# Shaping a nanobody against a DUF721 protein

The target is a DUF721 domain-containing protein from a Gammaproteobacteria bacterium: MKKISSFLPKHVINKQDLLTHINTQLNHILEDKLKTKVTITSIKDNILIVFCEDSSVATLMRFEKHRYLKLLNQNSRIKILDMKICI

Our starting binder is this nanobody: DVQLVESGGGLVHPGGSLRLSCAASGRTFSDLSFGWFRQAPGKDREFVAAIDPIGDPTYYADSVQGRFTISRDNDKNSVYLQMNSLKPEDTAVYYCAALAIYYDSDGYYDKIYWGRGTQVTVSS

Computed backbone of the complex, before any changes:
């Protein structure tokens, strides 16, 4: 008999776990005023798709992208190559 | 391509003021967001201020809020950083940055162009 985890597609579980993990990491490094305004919605080819509440948040995220990528990659098991900032 | 040239750095006493300038060329100035970053010896480059294409909104690091003002002059293709109430902690090389967004058949990407930097030293 199979365990419950063996009935679920492995990459579905891994995607949800990975996305939750990276959103949690980003939430820890964002300034408090940004924490509710930025969400990682998907990961494609090691590139984060990041939605921002408005253009003001997006501008700041684009200028700070390199710093956030550096911090995220310090503890990540996957290499995060880039963020695509969307509104 | 965007080319950026900073000027206006120098030595100033604590409590003093300086105005940095950044001349931009290579793309339509009015399409770009601009920012100022700084790097103190032994530290990572850090964000200072940014300004969107129409001069609004502006953004500041907490450490400079209320003391520094970013502005732009579209007629002169220039960006400025007015630095007031300077502290020794503000000592760094200051870099102008331009943010460009490109669109192609695969979507879009952003790119930051950097100037060569100008030294600001705040010392007694």
């Amino acid at each position: 008999m199979k365990k419950i985890s063996s009935f679920l597609p492995k990459h579905v579980i891994n995607k949800q776990d990975l996305l939750t993990h990276i959103n949690t990491q980003l939430n820890h490094i964002l300034e408090d005023k940004l924490k509710t305004k930025v969400t990682i919605t998907s990961i494609k080819d090691n590139i984060l798709i990041v939605f921002c509440e408005d253009s003001s948040v997006a501008t700041l995220m684009r200028f700070e992208k390199h710093r956030y990528l550096k911090l995220l990659n310090q503890n990540s098991r996957i290499k995060i190559l880039d963020m695509k900032i969307c509104i | 391509d965007v080319q950026l040239v900073e000027s206006g750095g120098g030595l100033v006493h604590p409590g003093g003021s300086l105005r940095l300038s950044c001349a931009a060329s290579g793309r339509t100035f009015s399409d770009l967001s601009f920012g100022w970053f700084r790097q103190a010896p032994g530290k990572d480059r850090e964000f200072v201020a940014a300004i969107d294409p129409i001069g609004d909104p502006t953004y500041y690091a907490d450490s400079v809020q209320g003391r520094f003002t970013i502005s732009r002059d579209n007629d002169k293709n220039s960006v400025y950083l007015q630095m007031n109430s300077l502290k020794p902690e503000d000592t760094a090389v200051y870099y102008c940055a331009a943010l460009a967004i490109y669109y192609d058949s695969d979507g879009y990407y952003d790119k930051i162009y950097w100037g060569r930097g100008t030294q600001v030293t705040v010392s007694s």

The site is largely helical. It offers the nonpolar target residues Leu60 and Phe63, polar Ser56 and Thr59, and positively charged Lys33, Arg62 and Lys65, along with a strand running from Lys84 to Cys86.

At the start, binder Phe37, Ala50, Ala97, Leu99 and Ile112 gather around target Phe63. Binder Asp62 forms a salt bridge with target Lys33, and binder Asp110 pairs with target Arg62 and Lys65. Numbering is sequential along each chain and follows no antibody scheme.

All the structures and outcomes here come from computation, and none from experiment. We compare each candidate with the best design so far, called the reference.

## CDR3 at the target's strand and helix

We begin with Pro57Gly + Tyr108Trp, in CDR2 and CDR3, and computed binding goes up. Tyr108 hydrogen-bonds to the backbone of target Ile85, whereas tryptophan makes a backbone hydrogen bond with target Lys84 and lies against Lys84 and Cys86. Position 57 only grazes target Ser56 either way. Binder Tyr59 loses its packing on target Ser56, and binder Asp110 lets go of target Arg62.

The broader ring may cover the strand better, and glycine may relax CDR2, but we cannot divide the credit. Both replacements enter the reference.

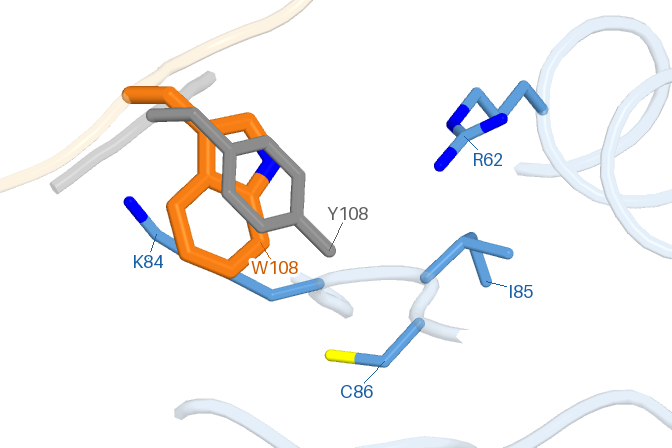
Tyr108Trp beside target Arg62, Lys84, Ile85 and Cys86, with the old side chain gray, the new one orange and target residues blue. In every panel, a dashed line is a polar contact in that particular model; the text goes by what most predictions agree on, which may be fewer bonds.

With Leu99Ile in CDR3, the candidate ranks lower. Both isomers rest against target Arg62 and Phe63. Binder Ser33 gains a hydrogen bond to target Thr59 and binder Asp110 recovers target Arg62, while binder Tyr60 loses a backbone hydrogen bond with target Lys33. Branching nearer the backbone may shift how the nanobody sits, and leucine stays.

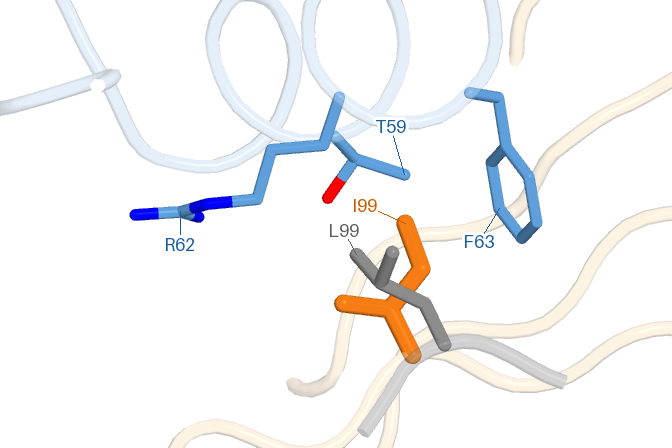
Leu99Ile with target Thr59, Arg62 and Phe63.

Asp110Tyr, also in CDR3, makes the design far less likely to bind, by the model. Aspartate forms a salt bridge with target Lys65, and with tyrosine no reliable complex is predicted. A bulky, neutral ring is presumably a poor partner for this positive patch.

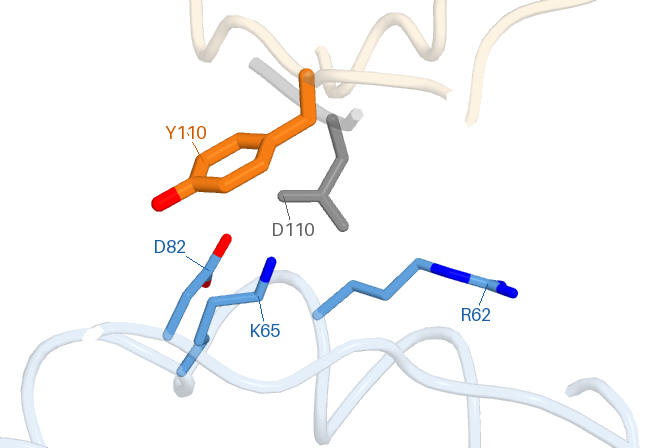
Asp110Tyr laid onto the reference pose, near target Arg62, Lys65 and Asp82.

Next comes the CDR3 pair Leu99Pro + Tyr109Phe, which ranks far lower. In the reference, Leu99 presses on target Arg62 and Phe63, while Tyr109 hardly reaches target Lys84. The candidate cannot be placed with confidence. Proline may distort the loop, though the loss of tyrosine's hydroxyl could also contribute.

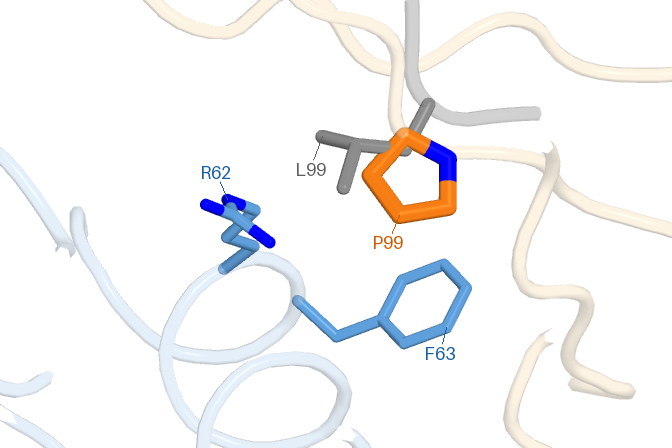
Leu99Pro beside target Arg62 and Phe63.

Leu99Ser sends computed binding sharply down, again without a dependable structure. Serine is short and polar, so it probably cannot replace leucine's hydrocarbon surface against the target's Phe63 ring and Arg62 side chain.

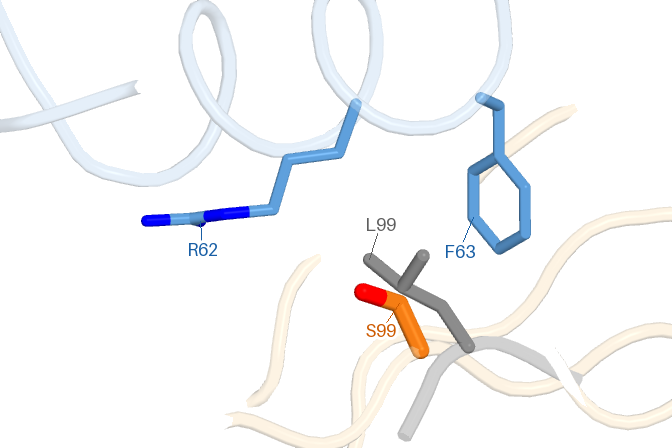
Leu99Ser beside target Arg62 and Phe63.

## The loops around target Thr59, Leu60 and Phe63

In CDR2, Tyr59Phe leaves the ranking essentially unchanged. Either ring lies against target Lys33, Leu34 and Leu60, and binder Asp52 picks up packing on target Ser55. The ring seems to matter more than its hydroxyl here. The reference keeps tyrosine.

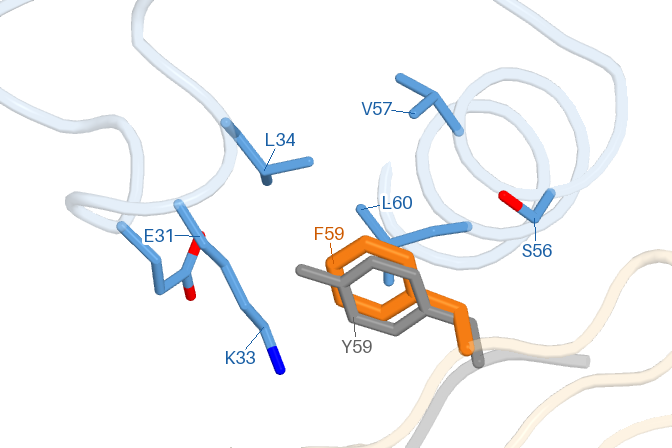
Tyr59Phe among target Glu31, Lys33, Leu34, Ser56, Val57 and Leu60.

Moving to CDR1, we find that Ser33Ile ranks far lower. Serine only brushes target Thr59 and Phe63, which might suggest space to fill, yet isoleucine yields no trustworthy binding arrangement. There may be too little room for a branched, nonpolar side chain.

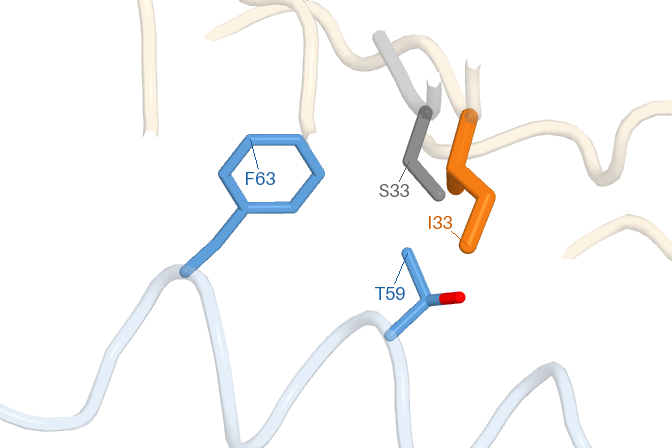
Ser33Ile near target Thr59 and Phe63.

Gly35Tyr + Asp52Thr, in CDR1 and CDR2, is much less likely to bind, by the model. In the reference, Gly35 sits just within reach of target Phe63, and Asp52 hydrogen-bonds to target Ser55. The candidate's placement is uncertain. Tyrosine could crowd out the target's ring, or threonine could disturb the polar contact.

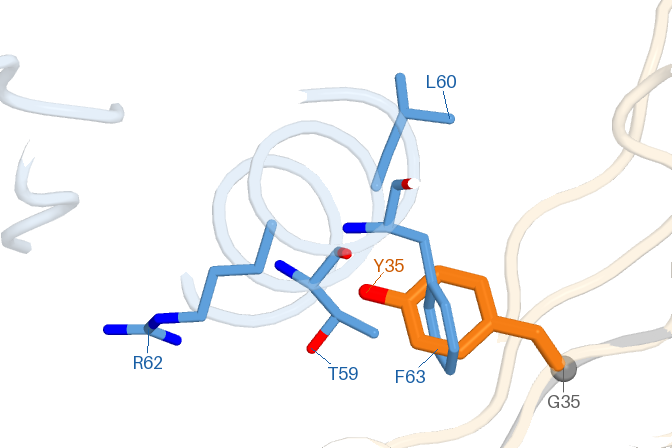
Gly35Tyr laid onto the reference pose, with target Thr59, Leu60, Arg62 and Phe63.

Back in CDR3, computed binding falls steeply with Leu99Ala. Alanine still meets target Phe63 but gives up leucine's contact with target Arg62, and the salt bridge from binder Asp62 to target Lys33 disappears. New contacts from binder Ser33 to target Thr59 and binder Tyr59 to target Ser56 do not compensate. Position 99 appears to need leucine's reach and shape as well as its nonpolar character.

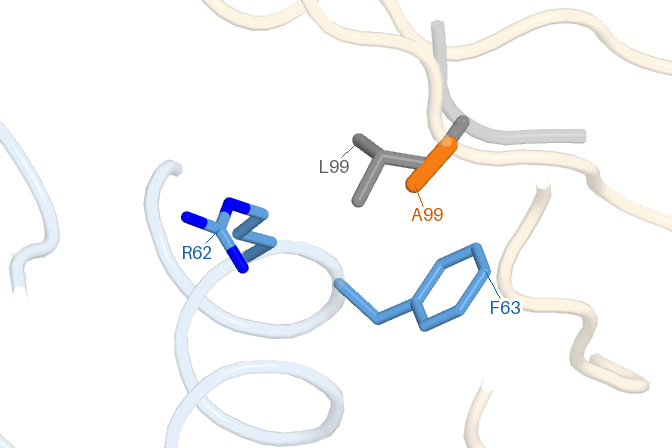
Leu99Ala beside target Arg62 and Phe63.

The combination Ser33Gly + Leu99Ile ranks lower. Glycine, like serine, scarcely meets target Thr59 and Phe63, and isoleucine keeps the packing on target Arg62 and Phe63. Binder Asp110 regains its bridge to target Arg62, and binder Asp52 settles against target Ser55. Isoleucine alone also ranks lower, so glycine evidently does not rescue it.

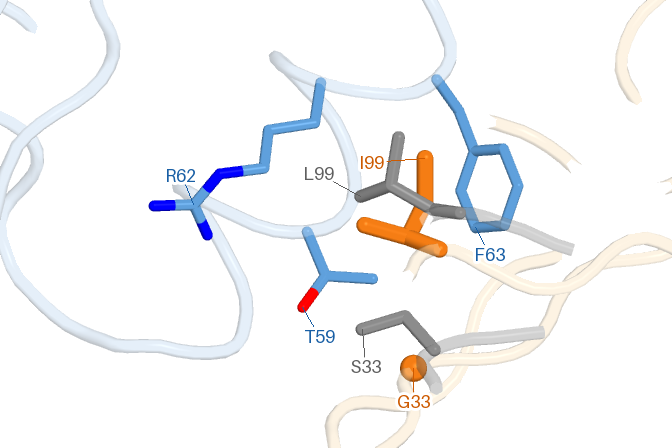
Ser33Gly + Leu99Ile with target Thr59, Arg62 and Phe63.

## CDR1 facing target Phe63

Now take Gly35Ala, which is more likely to bind, by the model. Where glycine barely reaches target Phe63, alanine's methyl group sits against it. Binder Ser33 also closes on that residue, and binder Thr58 gains a backbone hydrogen bond with target Ser56. The methyl plausibly fills a small gap beside the ring, and this candidate becomes the reference.

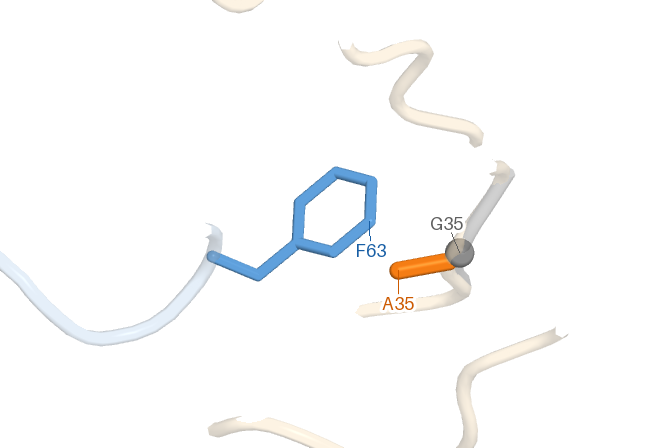
Gly35Ala next to target Phe63.

One position earlier, Phe34Trp ranks far lower. Neither residue makes much contact with target Phe63, so direct contacts do not explain the drop. The bond between binder Thr58 and target Ser56 is lost, perhaps because the larger ring disturbs the nanobody's own packing.

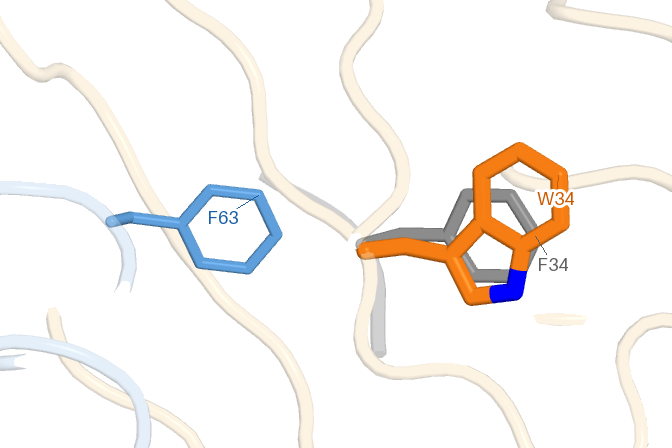
Phe34Trp with target Phe63.

Computed binding goes down with Ala35Ser. Serine touches target Phe63 as alanine does, but binder Thr58 again loses its bond to target Ser56. A hydroxyl probably suits this nonpolar pocket less well than a plain methyl, and Ala35 stays.

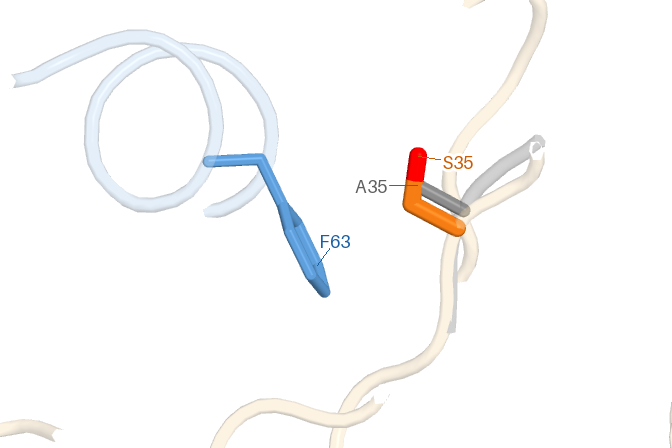
Ala35Ser next to target Phe63.

The Ser33Asn candidate ranks lower. Asparagine preserves serine's contact with target Phe63 and adds both packing and a hydrogen bond at target Thr59. Those contacts do not account for the result. One possibility is that taking the amide out of water costs more than the new bond returns.

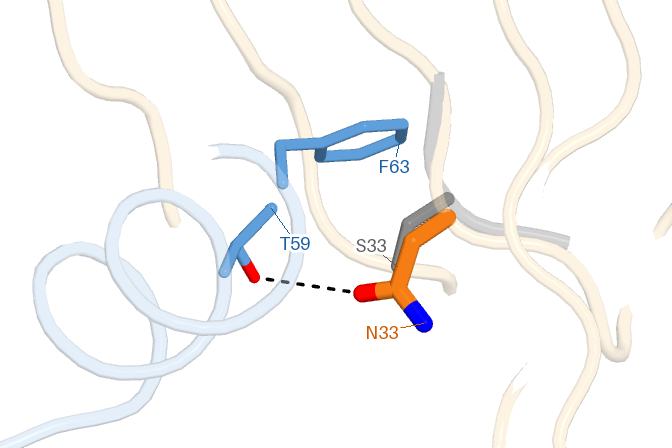
Ser33Asn near target Thr59 and Phe63.

## CDR2 and CDR3 at the polar and charged edges

With Gly57Leu + Asp110Glu, computed binding drops a long way. Leucine lies against target Ser55 and Ser56, where glycine only skims Ser56. Glutamate keeps the salt bridge to target Lys65 and adds packing and a bridge at target Arg62. Binder Thr58, however, loses its backbone bond with target Ser56. Bulk at 57 may displace that neighbor, although this pair cannot tell us which replacement is responsible.

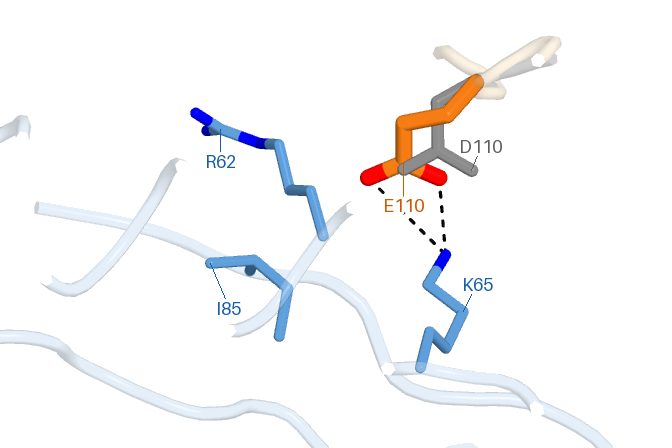
Asp110Glu with target Arg62, Lys65 and Ile85.

Tyr109Trp + Asp110Gly leaves the nanobody far less likely to bind, by the model. No convincing complex emerges. Glycine removes the carboxylate that pairs with target Lys65, while tryptophan enlarges a residue at the fringe of target Lys84. Loss of charge would fit the Asp110Tyr result, but tryptophan may share the blame.

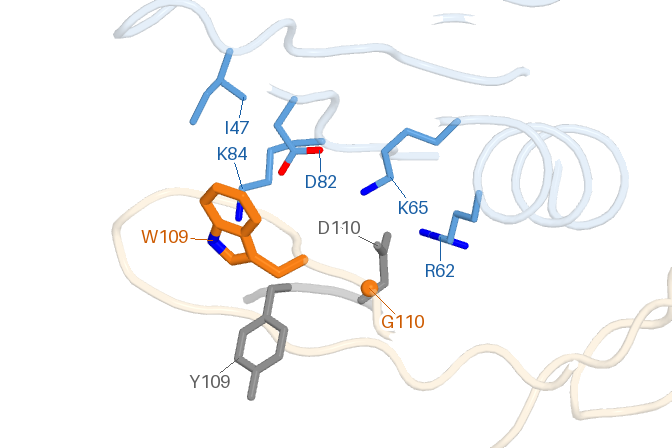
Tyr109Trp + Asp110Gly laid onto the reference pose, near target Ile47, Arg62, Lys65, Asp82 and Lys84.

Ala35Gly + Asp52Leu ranks far below the reference. Going back to glycine surrenders the packing on target Phe63, and binder Ala97 loses that contact too. Leucine trades aspartate's hydrogen bond to target Ser55 for packing on target Ser55, Ser56 and Thr59. Binder Thr58 and Tyr59 lose their links to target Ser56 and Leu34 respectively, though binder Asp110 regains target Arg62. A reopened gap and a greasy side chain among hydroxyls could both be costly.

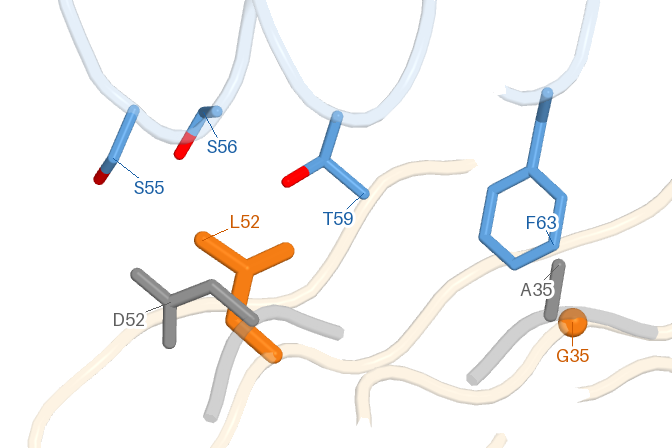
Ala35Gly + Asp52Leu with target Ser55, Ser56, Thr59 and Phe63.

For Ile54Ser + Asp110Glu, computed binding goes up. Position 54, in CDR2, has no lasting target contact with either side chain. At 110, aspartate bridges only to target Lys65, whereas glutamate, longer by a methylene, also lies along target Arg62 and pairs with its charge.

That reach is the likelier explanation, though serine could help indirectly. The result also points to leucine as the probable liability in Gly57Leu + Asp110Glu. Both Ser54 and Glu110 join the reference.

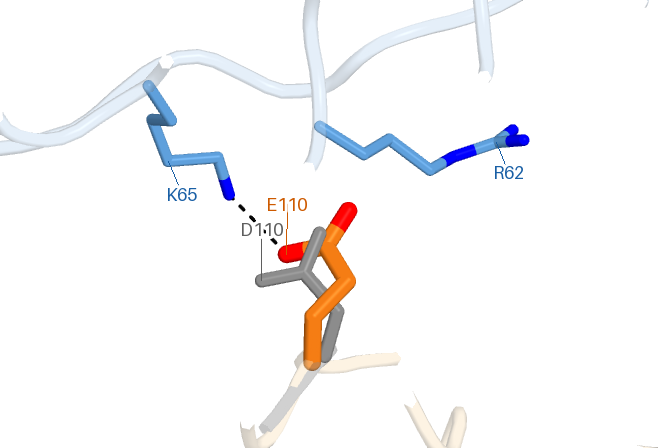
Asp110Glu with target Arg62 and Lys65.

Gly57Met + Ile101Pro, in CDR2 and CDR3, ranks far lower. Methionine spreads over target Asp54, Ser55 and Ser56, well beyond glycine's reach, and proline loses isoleucine's faint contact with target Arg62. Binder Thr58 and Trp108 lose their backbone bonds to target Ser56 and Lys84, and binder Ala50 comes away from target Phe63. Either bulk in CDR2 or a constrained CDR3 could be unseating the interface, and neither replacement is kept.

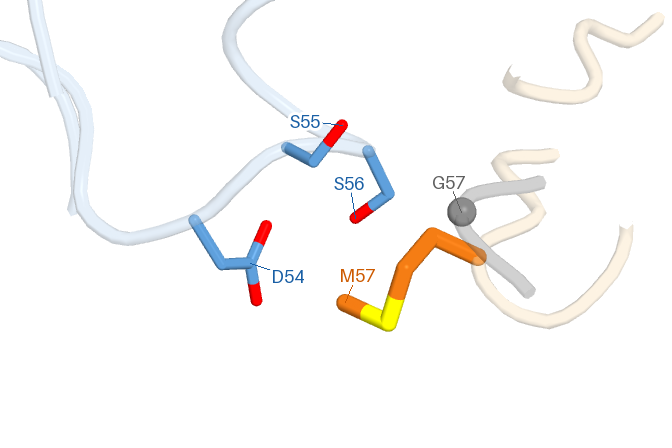
Gly57Met beside target Asp54, Ser55 and Ser56.

## The whole interface

The best design carries Gly35Ala + Ile54Ser + Pro57Gly + Tyr108Trp + Asp110Glu. It ranks far higher than the starting nanobody, and its interface is predicted with confidence.

Here is its sequence: DVQLVESGGGLVHPGGSLRLSCAASGRTFSDLSFAWFRQAPGKDREFVAAIDPSGDGTYYADSVQGRFTISRDNDKNSVYLQMNSLKPEDTAVYYCAALAIYYDSDGWYEKIYWGRGTQVTVSS

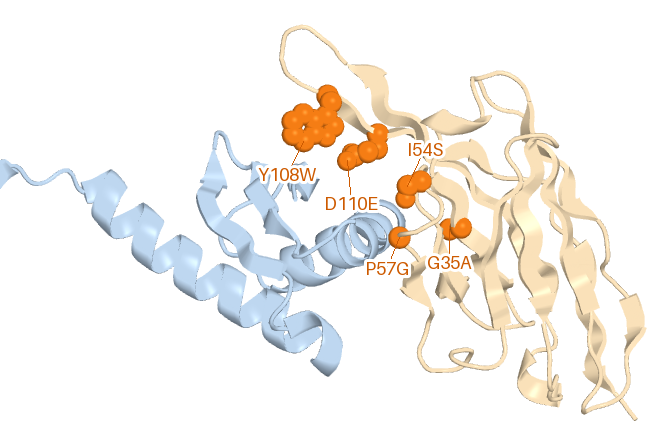
The final complex, with the target pale blue, the binder pale orange and side chains that differ from the start as orange spheres.

So what does this target want? The predictions favor a closely fitted, mostly nonpolar pocket for target Phe63, lined by binder Ser33, Ala35, Phe37, Ala50, Ala97, Leu99 and Ile112. Among the residues tried, they prefer serine at 33, alanine's small methyl at 35 and leucine at 99, with phenylalanine retained at 34.

Around that pocket, they favor an acid at binder position 110, where glutamate reaches both target Arg62 and Lys65, and they accept either tyrosine or phenylalanine at 59. The best design also sets Trp108 against the target's strand, Phe47 against target Leu60 and Glu64, Asp52 toward target Ser55 and Asp62 toward target Lys33. It keeps a glycine at 57, beside the backbone bond from binder Thr58 to target Ser56.

The predictions argue against shortening Leu99, removing the charge at 110 or enlarging binder positions 33 and 34. From paired replacements only, they also caution against bulk at 35 or 57, losing Asp52, and proline at 99 or 101. Added contacts often accompany lower computed binding here, so the predictions favor side chains that fit without disturbing their neighbors' hold on the target.